The target is a DUF306 domain-containing protein from Flavobacteriales.

Target sequence: MKNLFLSISAALILASCGTMSSPSASKVGKSQPSLANTKWTLADNVKGKIPTLNIEGEKITGNAGCNNYFGTVQLDAATGNFAAGQMGSTRMACDNMNVEQNFMDMMGKANKYVISGNTLELYKDNLLLLKFNKSE

Starting minibinder sequence: DPMSTLDMYAAIRQVLKEVKEKLPPEERLAEIKQFFNMMHREVKRQRHDEEHFKDLFKALMKSFGFEGLAGFVDQ

Modelled complex:
Amino acid sequence: MKNLFLSISAALILASCGTMSSPSASKVGKSQPSLANTKWTLADNVKGKIPTLNIEGEKITGNAGCNNYFGTVQLDAATGNFAAGQMGSTRMACDNMNVEQNFMDMMGKANKYVISGNTLELYKDNLLLLKFNKSE
Amino acid sequence: DPMSTLDMYAAIRQVLKEVKEKLPPEERLAEIKQFFNMMHREVKRQRHDEEHFKDLFKALMKSFGFEGLAGFVDQ
């Protein structure tokens, strides 16, 4: 009980920057590099195929862990807006659909993007959902 | 075995789905708190961002209509 005060001391609070879950979160809603015509791979390790995200014009495609997916995307680099349209996918049966279901759910919720060097982050408002590395 | 954001999202979503489908309203808070405490200990052990985890948990609770039960998360 008493030592809990010390662990949440000003030093820890200042180091964490309390309101940011990622160093890039301060850039959310600000002007971004163009996301058009880029290719990305999820930065997290997952079981099975690693999900990908490809932007070609106003189309979004990739692999969601098992099935390939496709859809539309609305992008605005001036405000970092990202909005995936209703997406379709192939219908292969896979042993572990958990990655695909949650990746697609997070993609559907994302509304902002941030590009920092070779990293792409997708956010719901200020909440980081998905982090990618540039493919190749 | 490090837990990614996608892993946390998936685990939280699955538990909240099962709680909503299988438990009567009066039993839900206790089960959600027990699961939260288990994950929170692991987040601390692995030195993940605790505030990001809490924000993710609250967002998923809201998506299942459990925002009224989420007061414990900020404690």
């Amino acid at each position: 009980m008493k030592n809990l005060f010390l662990s949440i001391s000003a030093a820890l609070i200042l180091a964490s920057c309390g309101t940011m879950s990622s160093p890039s979160a301060s850039k959310v809603g600000k002007s971004q590099p163009s996301l058009a015509n880029t290719k990305w791979t999820l930065a997290d390790n997952v079981k099975g195929k690693i999900p990908t995200l490809n932007i070609e014009g106003e189309k979004i495609t990739g692999n969601a862990g098992c099935n390939n997916y496709f859809g539309t995307v609305q992008l605005d680099a001036a405000t970092g807006n990202f909005a995936a349209g209703q997406m379709g996918s192939t219908r292969m049966a896979c042993d572990n659909m958990n990655v695909e279901q949650n990746f697609m759910d997070m993609m559907g919720k994302a509304n902002k993007y941030v590009i920092s060097g070779n990293t792409l982050e997708l956010y719901k408002d200020n909440l980081l959902l998905l982090k990618f590395n540039k493919s190749e | 075995d490090p837990m990614s954001t996608l892993d946390m999202y998936a685990a939280i979503r699955q538990v909240l789905k099962e709680v909503k489908e299988k438990l009567p309203p009066e039993e839900r808070l206790a089960e959600i708190k027990q699961f939260f405490n288990m994950m929170h200990r692991e987040v601390k052990r692995q030195r993940h961002d605790e505030e990001h985890f809490k924000d993710l948990f609250k967002a998923l609770m809201k998506s299942f209509g459990f925002e009224g039960l989420a007061g414990f998360v900020d404690q």

Nothing here rests on a binding measurement; every structure and outcome is predicted.

The first mutant carries L60E in helix 3 of the binder, where L60 only grazes target K109. Under L60E, predicted affinity drops sharply, so the starting design remains the parent, the best design so far. The mutant cannot be placed reliably on the target. Glutamate could in principle pair with lysine, but leucine may be needed for the binder's own hydrophobic packing.

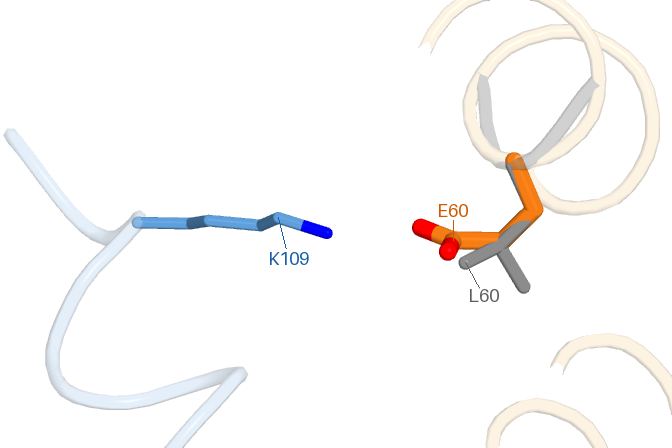
L60E laid onto the parent's pose near target K109, with the old side chain gray, the new one orange and target residues blue. These views use one predicted model apiece and draw its polar contacts as dashes; the text counts only contacts that most of the models share.

Y9I alters helix 1, where the binder's tyrosine lies against target N102, D105 and M106 and hydrogen bonds to D105 and K109. In the modelled complex this is a strongly affinity-reducing change, and it is dropped. No dependable binding mode emerges. Isoleucine is hydrophobic but lacks the ring's reach and the hydroxyl, suggesting that hydrophobicity alone is not enough against this target helix.

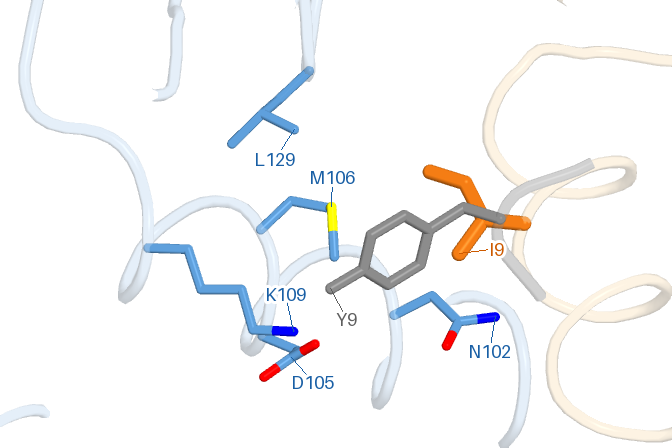
Y9I with target N102, D105, M106, K109 and L129.

Y9N gives the binder a small amide in place of the same tyrosine, with its hydrogen bonds to target D105 and K109. What follows for predicted binding is severe impairment, and the parent stays. The mutant's placement is uncertain. Asparagine can hydrogen bond, but is probably too short to reach those partners or to cover target M106.

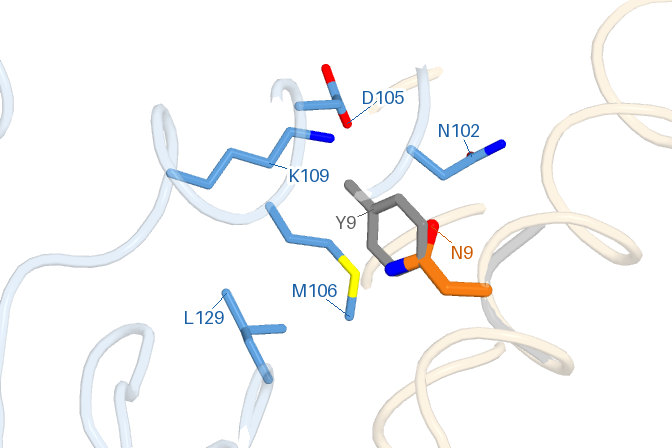
Y9N laid onto the parent's pose, with target N102, D105, M106, K109 and L129.

The next mutant combines Y9N with R13Q. Binder R13, a helical turn beyond Y9, shares two of its partners, hydrogen bonding to target N102 and forming a salt bridge with D105. This binder should bind far less avidly than the parent and is set aside. It has no trustworthy pose. Glutamine cannot keep the salt bridge, but Y9N alone is already very damaging, so the cost of R13Q is unknown.

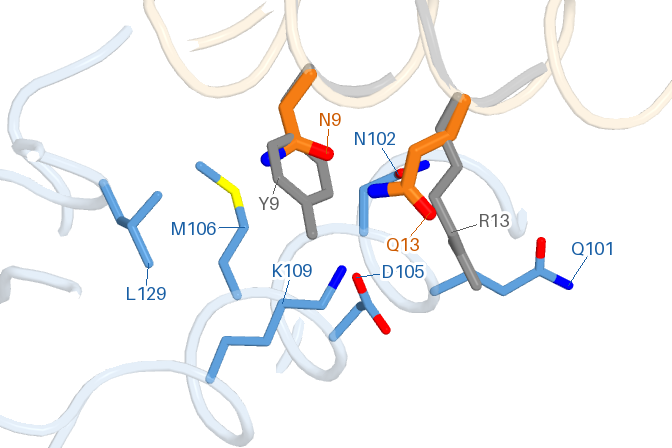
Y9N and R13Q laid onto the parent's pose, with target Q101, N102, D105, M106, K109 and L129.

A10S adds a hydroxyl to a helix 1 alanine that rests on target N102. Under A10S, computed affinity goes down, and alanine is kept. The serine still touches N102 and now hydrogen bonds to it, while the binder shifts and its L6 also meets that residue. The new bond may not repay the cost of stripping water from the hydroxyl and making room for it.

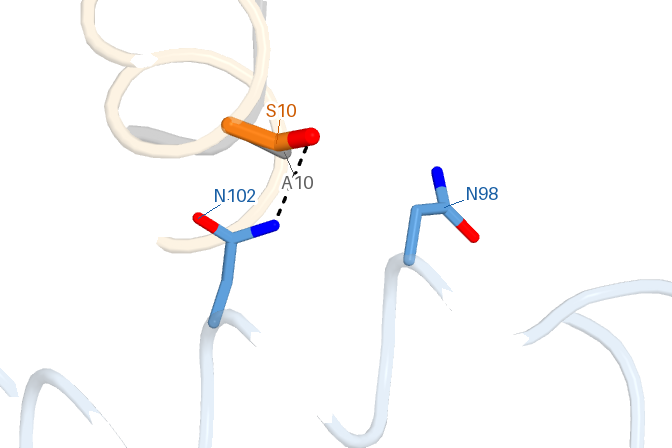
A10S with target N98 and N102.

H48I replaces a binder loop histidine that makes no lasting contact with the target. The variant is predicted to be an affinity-enhancing change and becomes the parent. The binder sits differently, but I48 makes no lasting contact either. The contacts do not explain the gain; an effect on the loop's shape is one possibility.

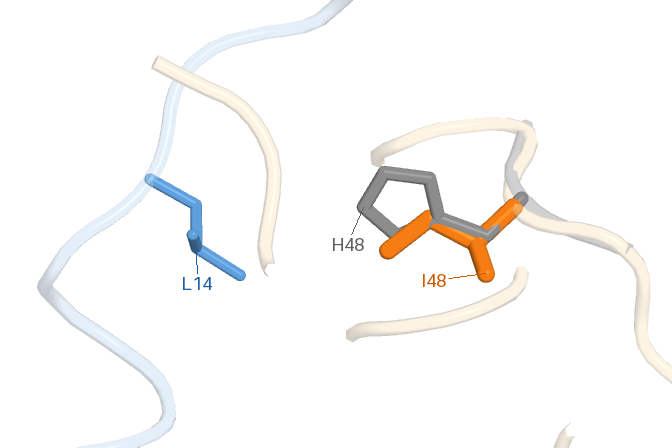
H48I near target L14, with the old binder laid onto the new pose.

The binder is changed by P2Y in its N-terminal loop, where proline has no regular target partner. The expected consequence is impaired binding, so P2 stays. The tyrosine brushes target S16 and G18, and the pose moves. Such light contact may be too little to offset the loss of proline's backbone rigidity.

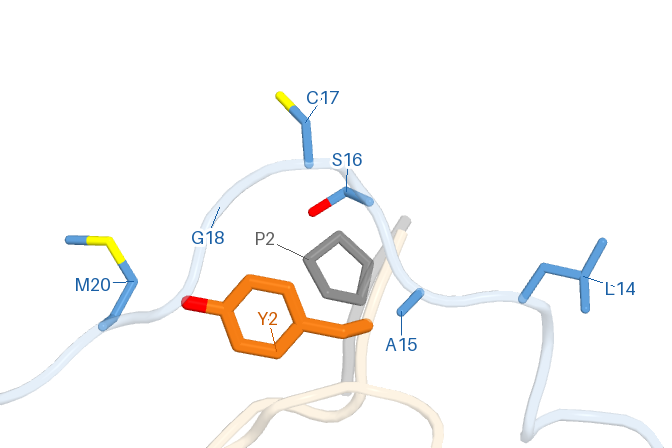
P2Y with target L14, A15, S16, C17, G18 and M20.

Y9T and Q46L come together. Binder Y9 spans target N102, D105, M106 and K109, whereas Q46, in the binder's helix 2, has no consistent contact. The double mutant should bind much less avidly than the parent and is not kept. Its position on the target is unresolved. The result fits the other replacements of tyrosine with a shorter side chain, although Q46L may contribute.

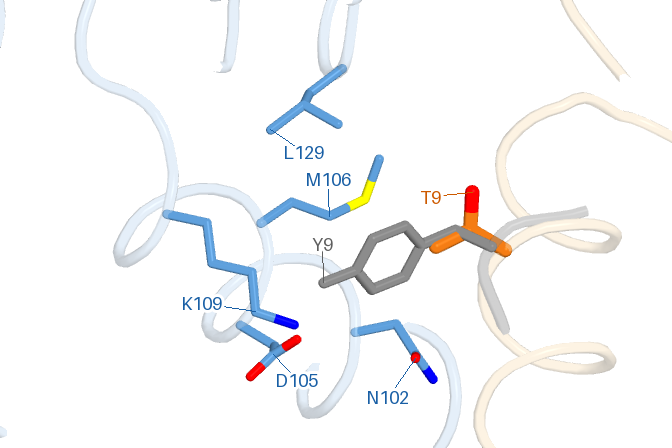
Y9T laid onto the parent's pose, with target N102, D105, M106, K109 and L129.

Q46W puts tryptophan in place of that same helix 2 glutamine, which has no stable hold on the target. Under Q46W, predicted affinity falls steeply, and the parent stands. W46 finds no stable partner either, so direct contacts leave the loss unexplained. The bulky ring might disturb the binder near the end of helix 2.

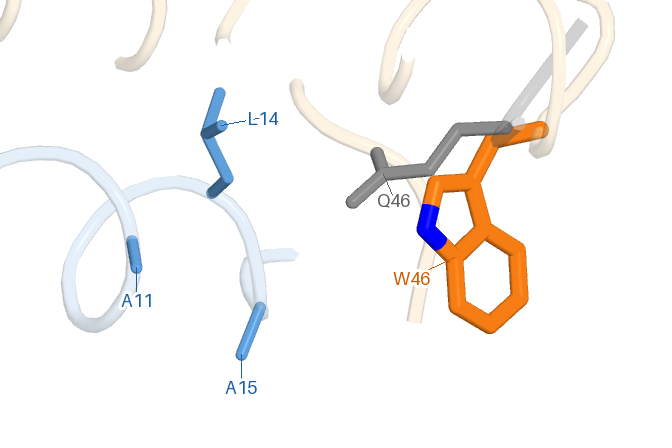
Q46W with target A11, L14 and A15.

R13H and E18V both lie in binder helix 1. The arginine engages target N102 and D105, while the glutamate has no persistent contact. Together they are modelled as an affinity-reducing change, and neither is retained. In a shifted pose, H13 only skims those two target residues and V18 remains unengaged. Loss of the salt bridge and hydrogen bond is a likely cause, but the substitutions are not tested separately.

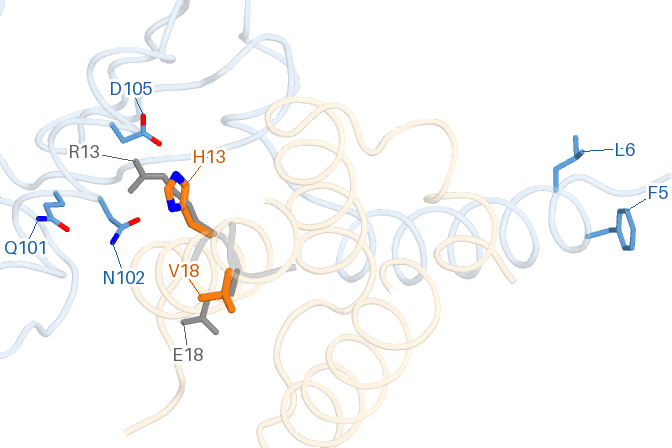
R13H and E18V with target F5, L6, Q101, N102 and D105.

Q34K adds a positive charge to binder helix 2, at a glutamine without sustained target contact. What follows for computed binding is enhancement, and Q34K joins H48I in the parent. The pose changes, yet K34 gains no sustained partner. Altered overall charge or helix stability could be responsible, though the contacts give no answer.

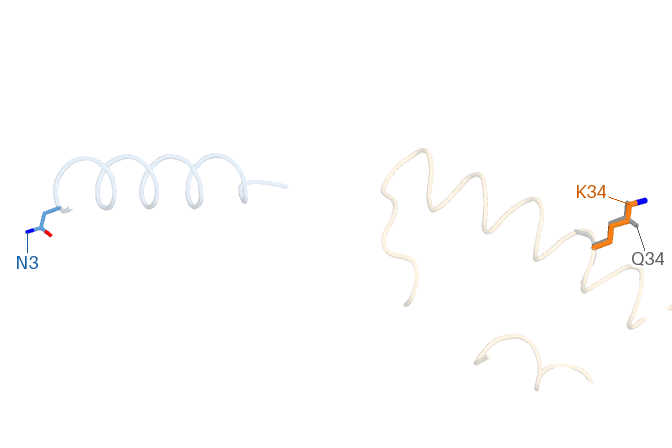
Q34K with target N3.

Another mutant pairs R13Y with H52W. Binder R13 bonds to target N102 and D105, and binder H52, in helix 3, hydrogen bonds to the backbone of target L128. This binder should bind far less avidly than the parent, which is retained. W52 keeps the backbone bond and adds packing against target M20 and L127, while Y13 hardly reaches N102 and D105. The binder shifts, bringing its L6 against target N102. As with histidine at position 13, the missing salt bridge is a plausible cause, though tryptophan's bulk may also matter.

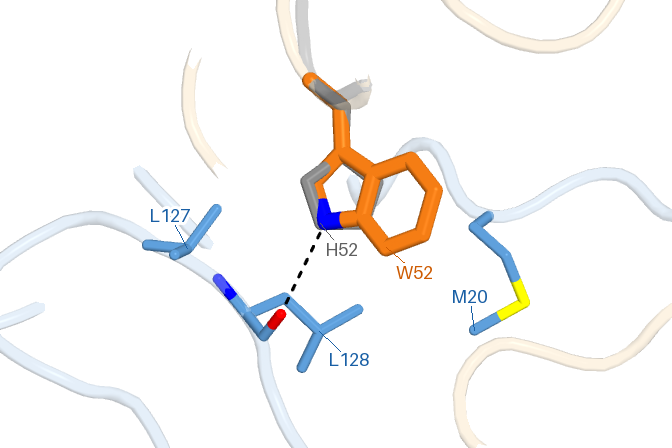
H52W with target M20, L127 and L128, the old binder laid onto the new pose.

L6E replaces a helix 1 leucine that, in the current parent, nestles against target V99 and F103. Under L6E, modelled affinity goes far down, and leucine stays. No credible pose is found. Pressing a carboxylate against these nonpolar side chains would probably cost it its water with little in return.

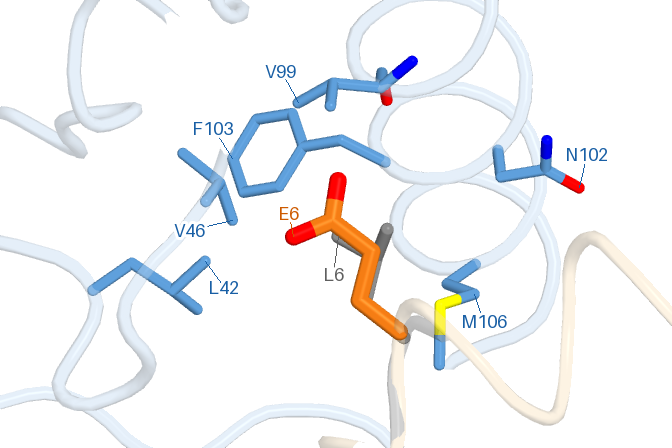
L6E laid onto the parent's pose, with target L42, V46, V99, N102, F103 and M106.

Y9K and R13H replace two binder residues that both grip target N102 and D105, with the tyrosine also reaching M106 and K109. The pair is predicted to be strongly affinity-reducing and is discarded. The complex has no well-defined arrangement. Lysine might pair with target D105, but it lacks a flat ring and could be repelled by target K109. Its effect cannot be separated from that of R13H.

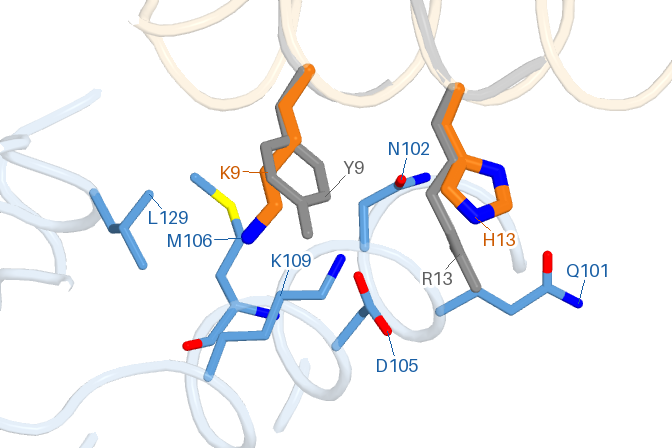
Y9K and R13H laid onto the parent's pose, with target Q101, N102, D105, M106, K109 and L129.

The binder is next changed by R47G and A59L. Its loop residue R47 has no regular target contact, and A59, in helix 3, just grazes target L127. The predicted result is enhanced binding, and both substitutions enter the parent. L59 now sits against target K109, K124 and L127, while G47 remains unengaged. As the pose adjusts, binder D55 also meets target L127, and binder L6 trades target F103 for N102. Leucine probably fills space that alanine leaves open, packing with L127 and the hydrocarbon stems of the lysines, but this mutant alone cannot apportion the credit.

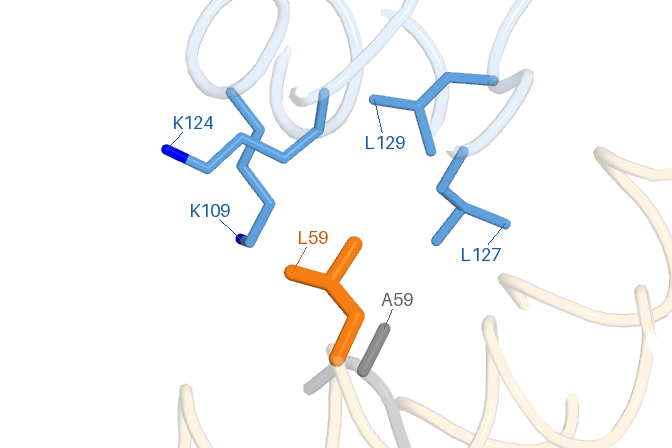
A59L with target K109, K124, L127 and L129.

S4N lengthens a serine in the binder's N-terminal loop that leans on target loop residue D44. The mutant should bind about as avidly as the parent, so S4 is kept. The asparagine preserves that contact and adds a hydrogen bond to the backbone of target N45. This bond may simply replace one to water, for little net gain.

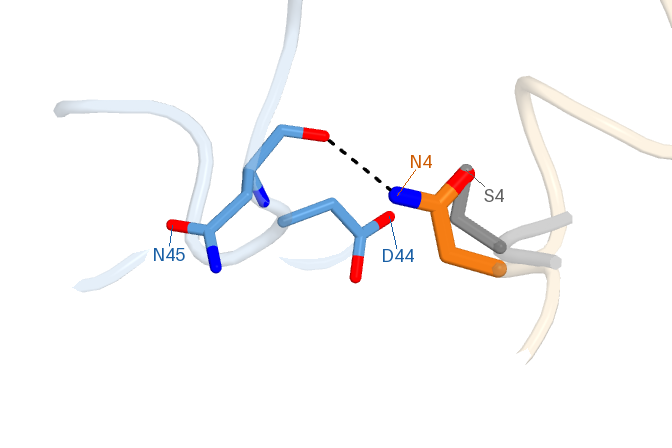
S4N with target D44 and N45.

L59A removes the binder leucine that contacts target K109, K124 and L127, leaving G47 in place. Under this reversion, predicted affinity goes down, and L59 is retained. Alanine makes only glancing contact with target L127, the pose moves, and binder D55 loses its hold on L127. This isolates position 59 and supports the inference that leucine's larger packing surface contributes to the earlier gain.

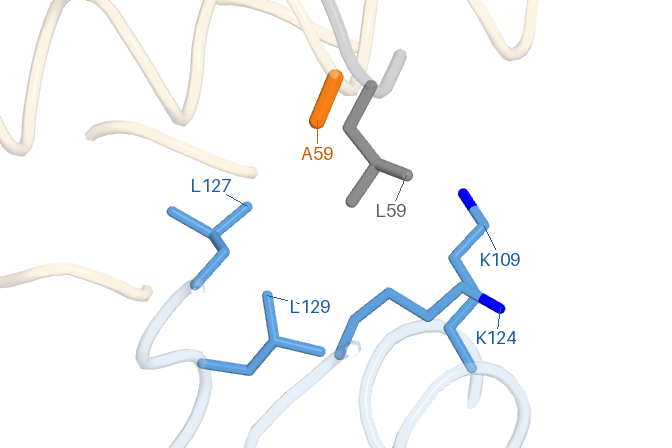
L59A with target K109, K124, L127 and L129.

T5W alters the start of binder helix 1, where threonine rests on target strand residue L129. In the computed complex it is a heavily affinity-reducing change and is not adopted. W5 lies against target M20 and hydrogen bonds to the L129 backbone. The binder moves, with its M3 meeting target L12, its S4 bonding to the target N45 backbone and its L6 returning to target F103. Despite these additions, the large ring may force a poorer overall fit.

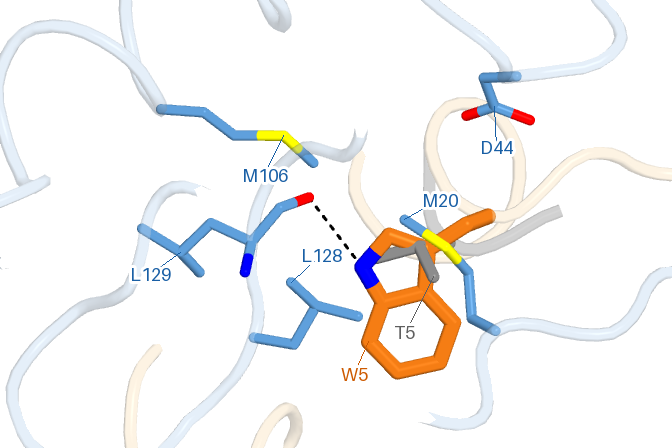
T5W with target M20, D44, M106, L128 and L129, the old binder laid onto the new pose.

D1Q neutralizes the binder's first side chain, which has no lasting target contact. No net effect on binding is predicted, and the parent is unchanged. Q1 is similarly unengaged, as would fit a mobile chain end.

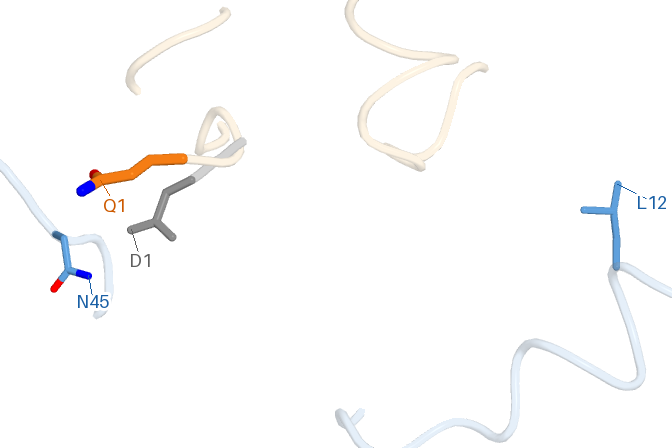
D1Q with target L12 and N45.

The best design overall carries Q34K, R47G, H48I and A59L. It is predicted to bind far better than the start, and its interface is modelled with confidence.

Final sequence: DPMSTLDMYAAIRQVLKEVKEKLPPEERLAEIKKFFNMMHREVKRQGIDEEHFKDLFKLLMKSFGFEGLAGFVDQ

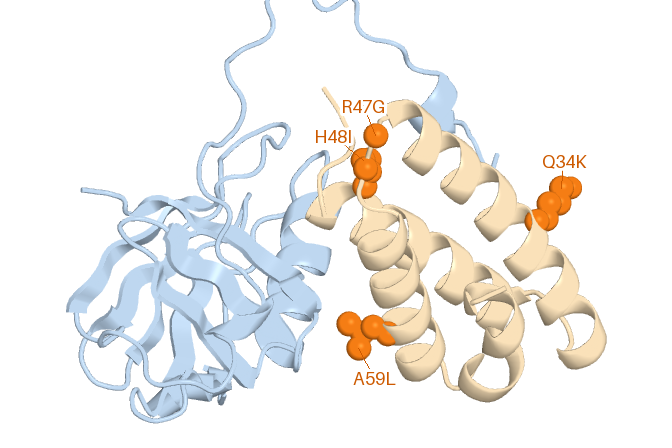
The whole final complex, with the target pale blue, the binder pale orange and side chains that differ from the start as orange spheres.

The predictions favor a binder that lays helix 1 along the target helix bearing N102, D105, M106 and K109. Binder position 9 calls for tyrosine, whose ring packs while its hydroxyl hydrogen bonds; every mutant lacking it fares far worse. Arginine appears preferred at 13 for its salt bridge to target D105, although it is only replaced alongside other substitutions. Position 6 favors hydrophobic leucine, 10 a small alanine, and 5 a compact threonine against target L129. Position 4 accepts serine or asparagine beside target D44.

In binder helix 3, the favored arrangement has H52 bonded to the target L128 backbone and D55, L56 and L59 gathered around target L127, with leucine plainly preferred to alanine at 59. Binder K34 and I48 improve predicted binding without lasting contacts, while the separate value of G47 is unknown. The predictions argue against glutamate at 6 or 60, tryptophan at 5 or 46, and tyrosine at 2. They also caution against trusting an added hydrogen bond, since those gained at positions 4, 5 and 10 bring no computed improvement.